# Side-chain changes in a minibinder against a Mut7-C RNAse domain-containing protein

The target is a Mut7-C RNAse domain-containing protein from the TACK group.

Target sequence: MKFVTNGMLGKLTRWLRMLGQDVEYSRSLDDKKLIEMAKTQRRILLTRDLKLYQQAMMHGVNAVLVEASTGPEKLADLARRFNFNLEIDVAVSRCPKCNTKIRFVPKDMVIDKVPKTTSTYYNEFWECPNCGQVYWRGAHWKRIEKTLREAREVLRKQ

Starting binder sequence: QEETEEMRRAREAALRRFDELKAAGNFEEAVEFYLYANEQQAEKFDLTFGEVEERLFPAAARWVLRYLSQ

All structures and binding effects described here come from computational prediction rather than measurement.

## 1. L35->F

In the starting binder, which is the first reference, L35 on helix 2 rests against target T117, Y121 and Y122. With L35->F, predicted binding is improved, and this candidate becomes the reference.

F35 meets the same residues, and its ring may suit the neighboring tyrosines. The gain comes despite losses elsewhere: binder Y36 and V64 loosen from target A139 and T117, and binder E39 loses a hydrogen bond to target W136.

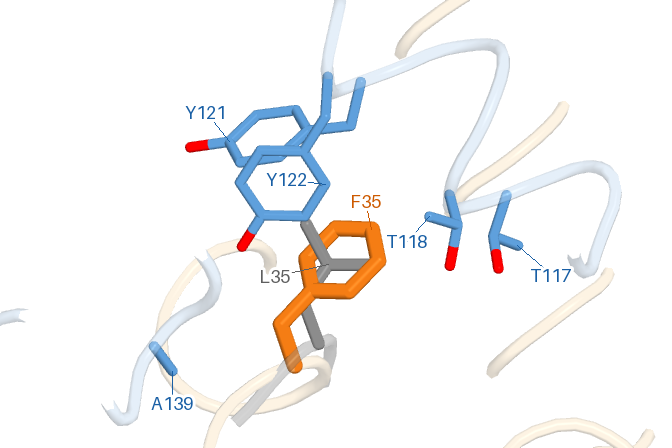
L35->F is shown with the old side chain in gray, the new one in orange, and target T117, T118, Y121, Y122 and A139 in blue. Dashes in these pictures mark polar contacts in a single prediction; the discussion ignores those that don't recur across predictions.

## 2. E32->V

Binder E32, also on helix 2, only grazes target Y121 and K142. The E32->V candidate is far inferior by the score and is set aside.

It cannot be placed on the target with confidence. Such faint contacts do not explain so large a loss, though valine, which branches close to the backbone, is generally less favorable in a helix than glutamate.

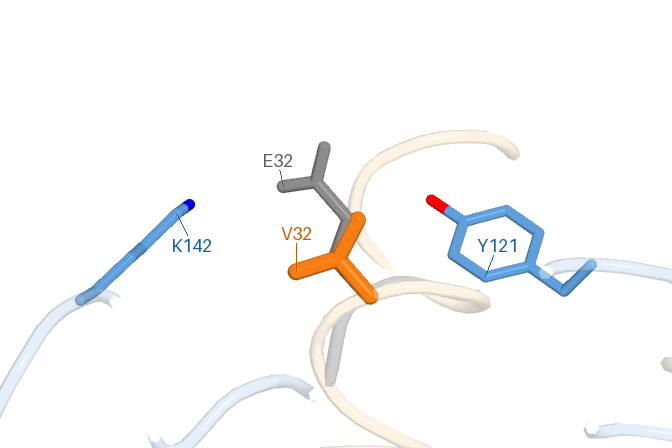
E32->V is laid onto the reference pose beside target Y121 and K142.

## 3. E39->S/E53->Y

This candidate replaces two binder glutamates with serine and tyrosine, respectively. E39 on helix 2 lies against target G138 and A139 and hydrogen-bonds to A139 and H140, while E53 on helix 3 hydrogen-bonds to target T117. Predicted binding is greatly reduced, so both glutamates stay.

No reliable binding arrangement emerges. Disrupted hydrogen bonding is a plausible cause, but the effects of the two changes cannot be separated.

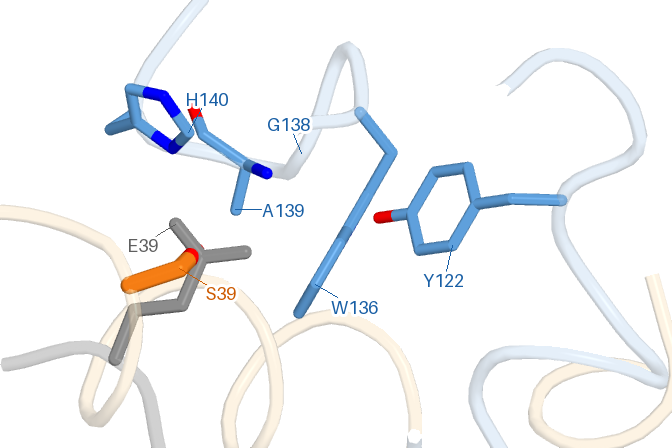
E39->S is superimposed on the reference pose near target Y122, W136, G138, A139 and H140.

## 4. F49->P

On binder helix 3, F49 contacts target P115 and W136. The F49->P candidate is superior by the score and takes over as the reference.

P49 keeps both partners, and binder V64 regains its contact with target T117. A compact, rigid ring may fit this spot more easily than phenylalanine, letting the rest of the binder settle closer.

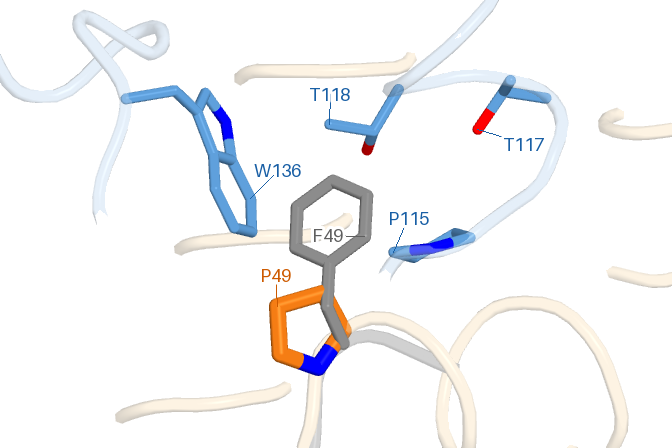
F49->P appears with target P115, T117, T118 and W136.

## 5. E32->D

E32->D shortens a binder side chain that now just brushes target Y121, while preserving its negative charge. Predicted binding is reduced, and E32 is retained.

D32 makes only marginal contact with target Y121 and K142. Charge alone seems insufficient here. Aspartate and valine are both shorter than glutamate and poorer helix formers, so either reach or helix stability could account for both results.

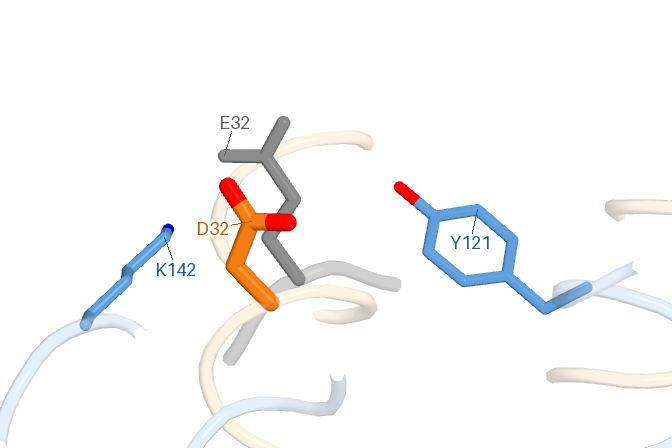
E32->D is drawn beside target Y121 and K142.

## 6. Q40->D/G50->K

Binder Q40 on helix 2 scarcely reaches target R143, and G50 on helix 3 scarcely reaches target P115. Changing them to aspartate and lysine, respectively, improves predicted binding, and both changes enter the reference.

K50 hydrogen-bonds to the backbone of target D112 and lies along V114 and P115, whereas D40 has no consistent partner. The contacts point toward the lysine, although this pair alone cannot assign the credit.

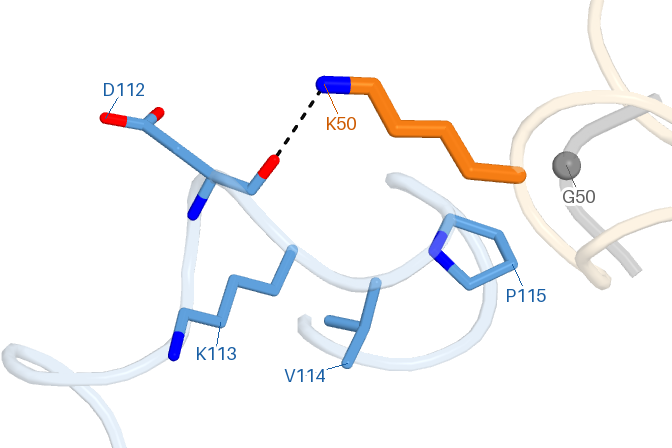
G50->K is shown with target D112, K113, V114 and P115.

## 7. P49->R

P49->R puts a long, charged side chain where the binder's proline meets target P115 and W136. By the score, this candidate is far inferior, and proline remains.

The prediction gives no trustworthy placement, so new contacts cannot be read. Arginine is probably hard to accommodate against these largely nonpolar rings, where its charge would be partly cut off from water.

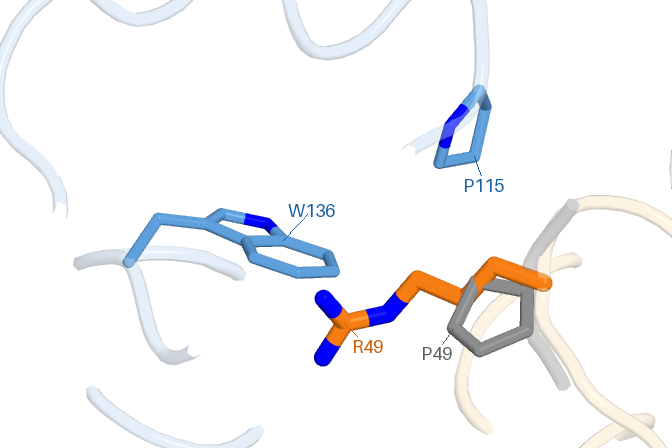
P49->R is overlaid on the reference pose next to target P115 and W136.

## 8. Y34->F/Y36->E

Two tyrosines on binder helix 2 change together: Y34, which touches target T117, becomes phenylalanine, and Y36, which skims target A139 and R143, becomes glutamate. Predicted binding is essentially unchanged, and neither change is kept.

F34 still touches T117, and E36 settles against A139 and R143. Binder E36 and D40 both form salt bridges to R143, while E39 and D40 gain contacts with target H140. These additions bring no net benefit, perhaps because pairing charges requires shedding bound water.

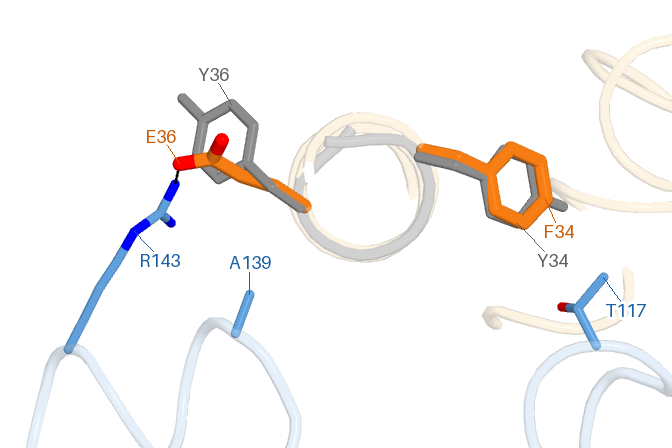
Y34->F/Y36->E appears alongside target T117, A139 and R143.

## 9. K50->G

K50->G removes the binder side chain that bonds to the backbone of target D112 and covers V114 and P115. Predicted binding is sharply reduced, so the reference keeps K50.

Glycine retains only a glancing contact with P115. Because binder D40 stays in place, this reversal isolates the lysine's importance. Its hydrocarbon stem and terminal amino group likely supply packing and a hydrogen bond together, and it may also steady the helix.

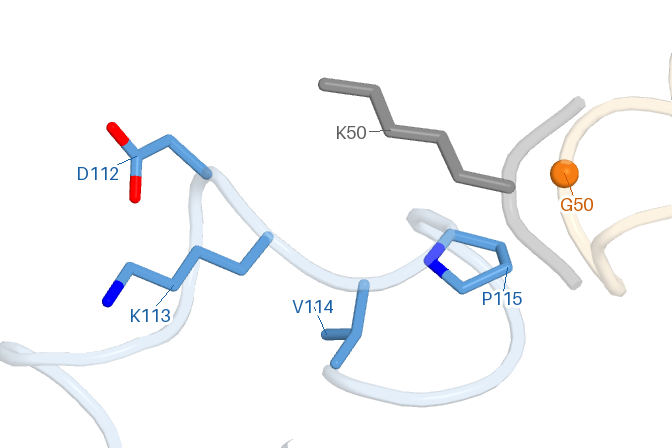
K50->G is pictured near target D112, K113, V114 and P115.

## 10. E39->Y/E43->N

On binder helix 2, tyrosine replaces E39, which bonds to the backbone of target A139 and H140, and asparagine replaces E43, which hardly meets H140. The candidate is inferior by the score and is dropped.

Y39 contacts target A139, H140 and R143 and hydrogen-bonds to H140, but the backbone bonds are gone. N43 has no lasting contact. Losing those bonds may be the cost, although a contribution from position 43 cannot be excluded.

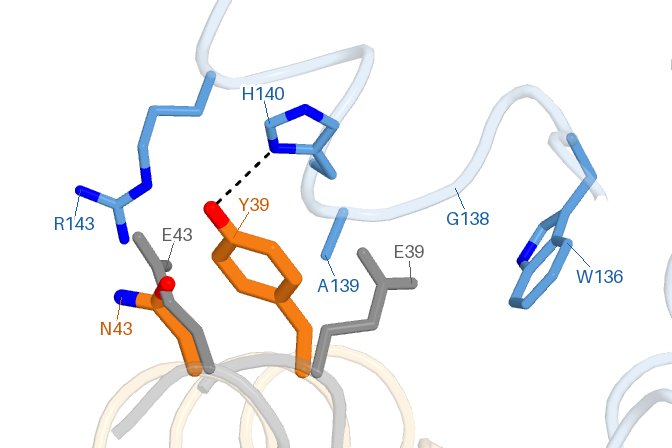
E39->Y/E43->N is shown among target W136, G138, A139, H140 and R143.

## 11. V31->I

V31 on binder helix 2 leans on target Y121, and V31->I enlarges it by one carbon. The candidate is about level with the reference by the score, so valine stays.

I31 touches the same tyrosine, and binder Y36 gains contact with target A139. The site appears to tolerate this similarly branched side chain without rewarding its extra bulk.

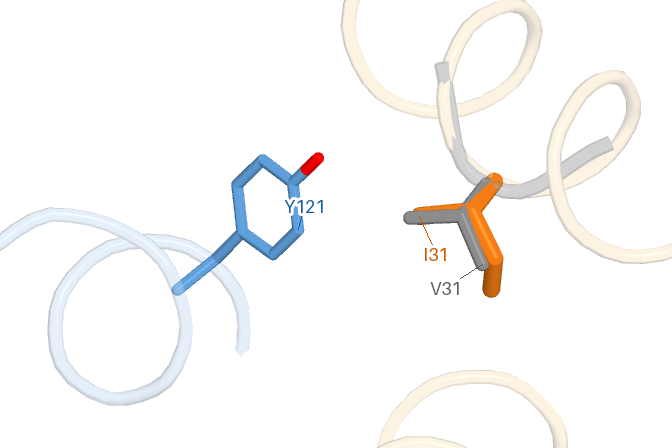
V31->I is drawn next to target Y121.

## 12. V31->L/P49->V

Here leucine replaces binder V31 against target Y121, and valine replaces binder P49 against target P115 and W136. Predicted binding is greatly reduced, and the reference stands.

The candidate has no dependable position on the target. Both new residues are nonpolar, which suggests that shape or backbone geometry matters beyond hydrophobicity. Either change, or both, could be responsible.

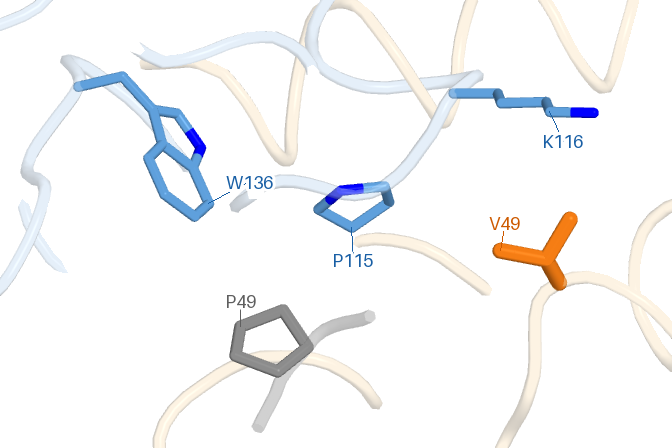
P49->V is laid over the reference pose with target P115, K116 and W136.

## 13. L65->V

L65 on binder helix 4 sits against target K116 and T117. L65->V proves inferior by the score and is not carried forward.

V65 reaches both residues, but binder K50 loses its hydrogen bond to the backbone of target D112. The shorter side chain may shift how the binder sits, with consequences elsewhere in the interface.

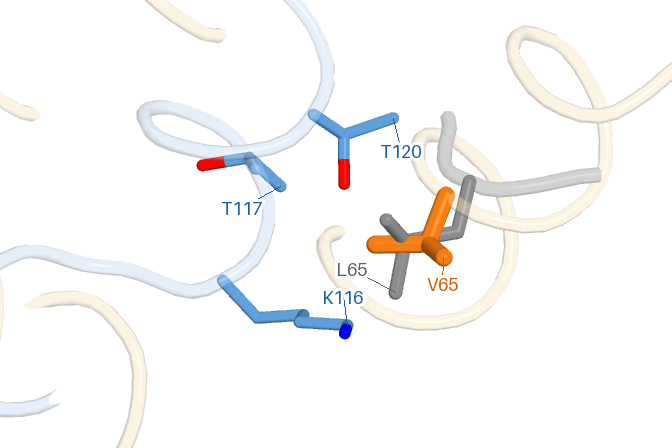
L65->V appears beside target K116, T117 and T120.

## 14. F35->L/Y36->E

Binder F35, in contact with target T117, Y121 and Y122, returns to leucine, while Y36, at the fringe of target A139 and R143, becomes glutamate. Predicted binding is improved, making this candidate the reference.

L35 keeps the same partners. E36 contacts A139 and joins binder D40 in forming salt bridges to R143, although binder K50 slips off target P115. The charge pairing is an attractive explanation, yet it gives no net gain in candidate 8, and leucine is the less favored residue in candidate 1. The value of each change therefore seems to depend on the surrounding sequence.

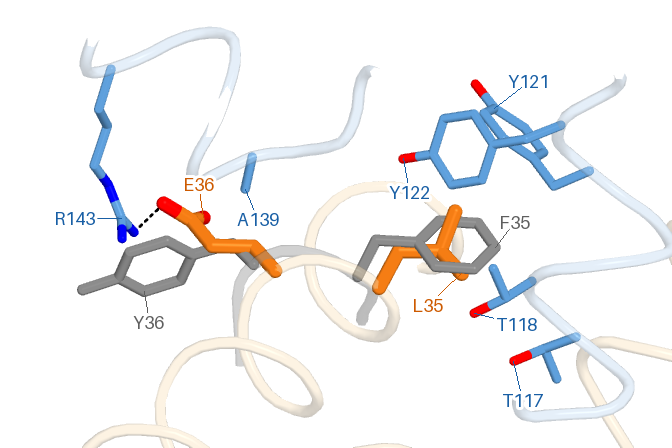
F35->L/Y36->E is shown with target T117, T118, Y121, Y122, A139 and R143.

## 15. E39->I

Binder E39 now lies against target W136, G138 and A139 and still bonds to the backbone of A139 and H140. With E39->I, predicted binding is reduced, and glutamate is kept.

I39 touches only W136, and a new hydrogen bond from binder E32 to target Y121 does not make up the difference. Isoleucine's side chain cannot accept hydrogen bonds, so this single change supports the idea that glutamate anchors the binder to the target backbone.

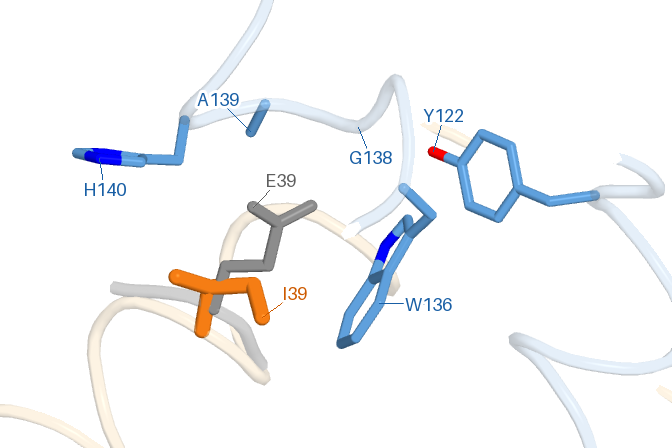
E39->I is pictured among target Y122, W136, G138, A139 and H140.

## 16. K50->Y/L68->I

Tyrosine replaces binder K50, which contacts target V114 and the D112 backbone, and isoleucine replaces L68 on helix 4, which rests on target T120 and Y121. This candidate is inferior by the score, and neither change is adopted.

I68 keeps both partners, but Y50 merely brushes target P115, and binder P49 loses contact with target W136. Loss of the lysine is the likelier cause, in line with candidate 9, though the effect of I68 is not isolated.

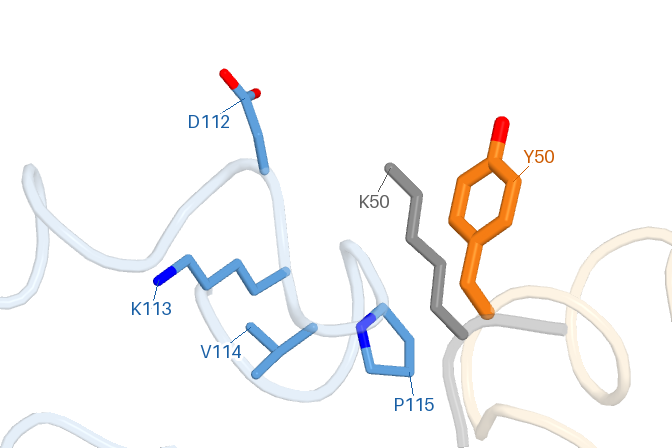
K50->Y is drawn with target D112, K113, V114 and P115.

## 17. L65->F

L65->F places an aromatic ring where the binder's leucine meets target K116 and T117. Predicted binding is about the same, and the reference retains leucine.

F65 contacts K116 but no longer T117. Taken with the valine result, this suggests that the position needs enough nonpolar reach but allows some freedom of shape.

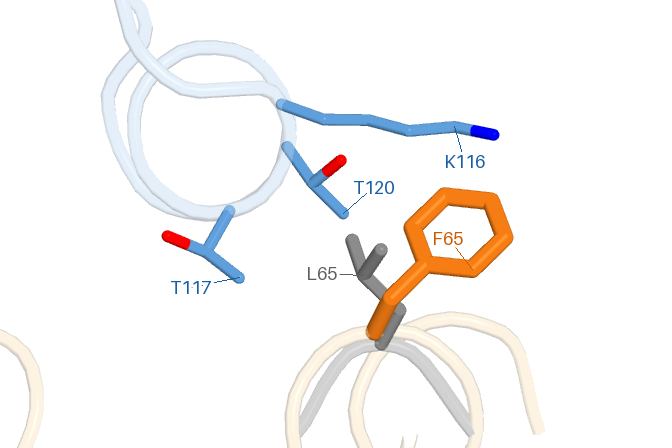
L65->F is shown near target K116, T117 and T120.

## The final design and what the target favors

The best design is candidate 14, which differs from the start by Y36->E/Q40->D/F49->P/G50->K. It is far superior to the starting binder by the score, and its interface is predicted with confidence.

Final binder sequence: QEETEEMRRAREAALRRFDELKAAGNFEEAVEFYLEANEDQAEKFDLTPKEVEERLFPAAARWVLRYLSQ

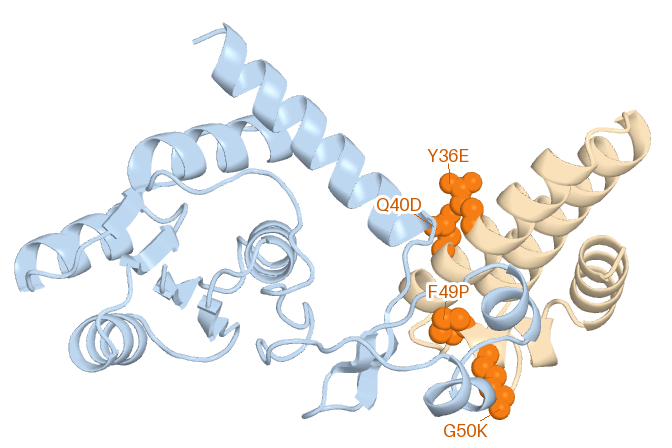
The whole final complex shows the target in pale blue and the binder in pale orange, with side chains that differ from the start as orange spheres.

The predictions favor a largely nonpolar binder face over the target helix that includes T117 and Y121. Binder V31, L35 and L68 gather around Y121, while Y34, L35, V64 and L65 cover T117. Isoleucine is tolerated at position 31 and phenylalanine at 65, and position 35 takes leucine or phenylalanine depending on context. Against target P115 and W136, proline is the preferred residue of those tried at binder position 49.

Polar contacts complete the modelled interface, many of them with the target backbone. Binder E39 bonds to A139 and H140, K50 to D112, and E53 to K116 and T117. Single changes support glutamate at 39 and lysine at 50, whereas E53 is tested only in a pair. Acidic residues at binder positions 36 and 40 complement target R143, although their separate benefits are not established.

The predictions disfavor arginine at binder position 49, glycine at 50, isoleucine at 39 and valine at 65. They also favor keeping glutamate at 32 over valine or aspartate, even though it makes little contact with the target.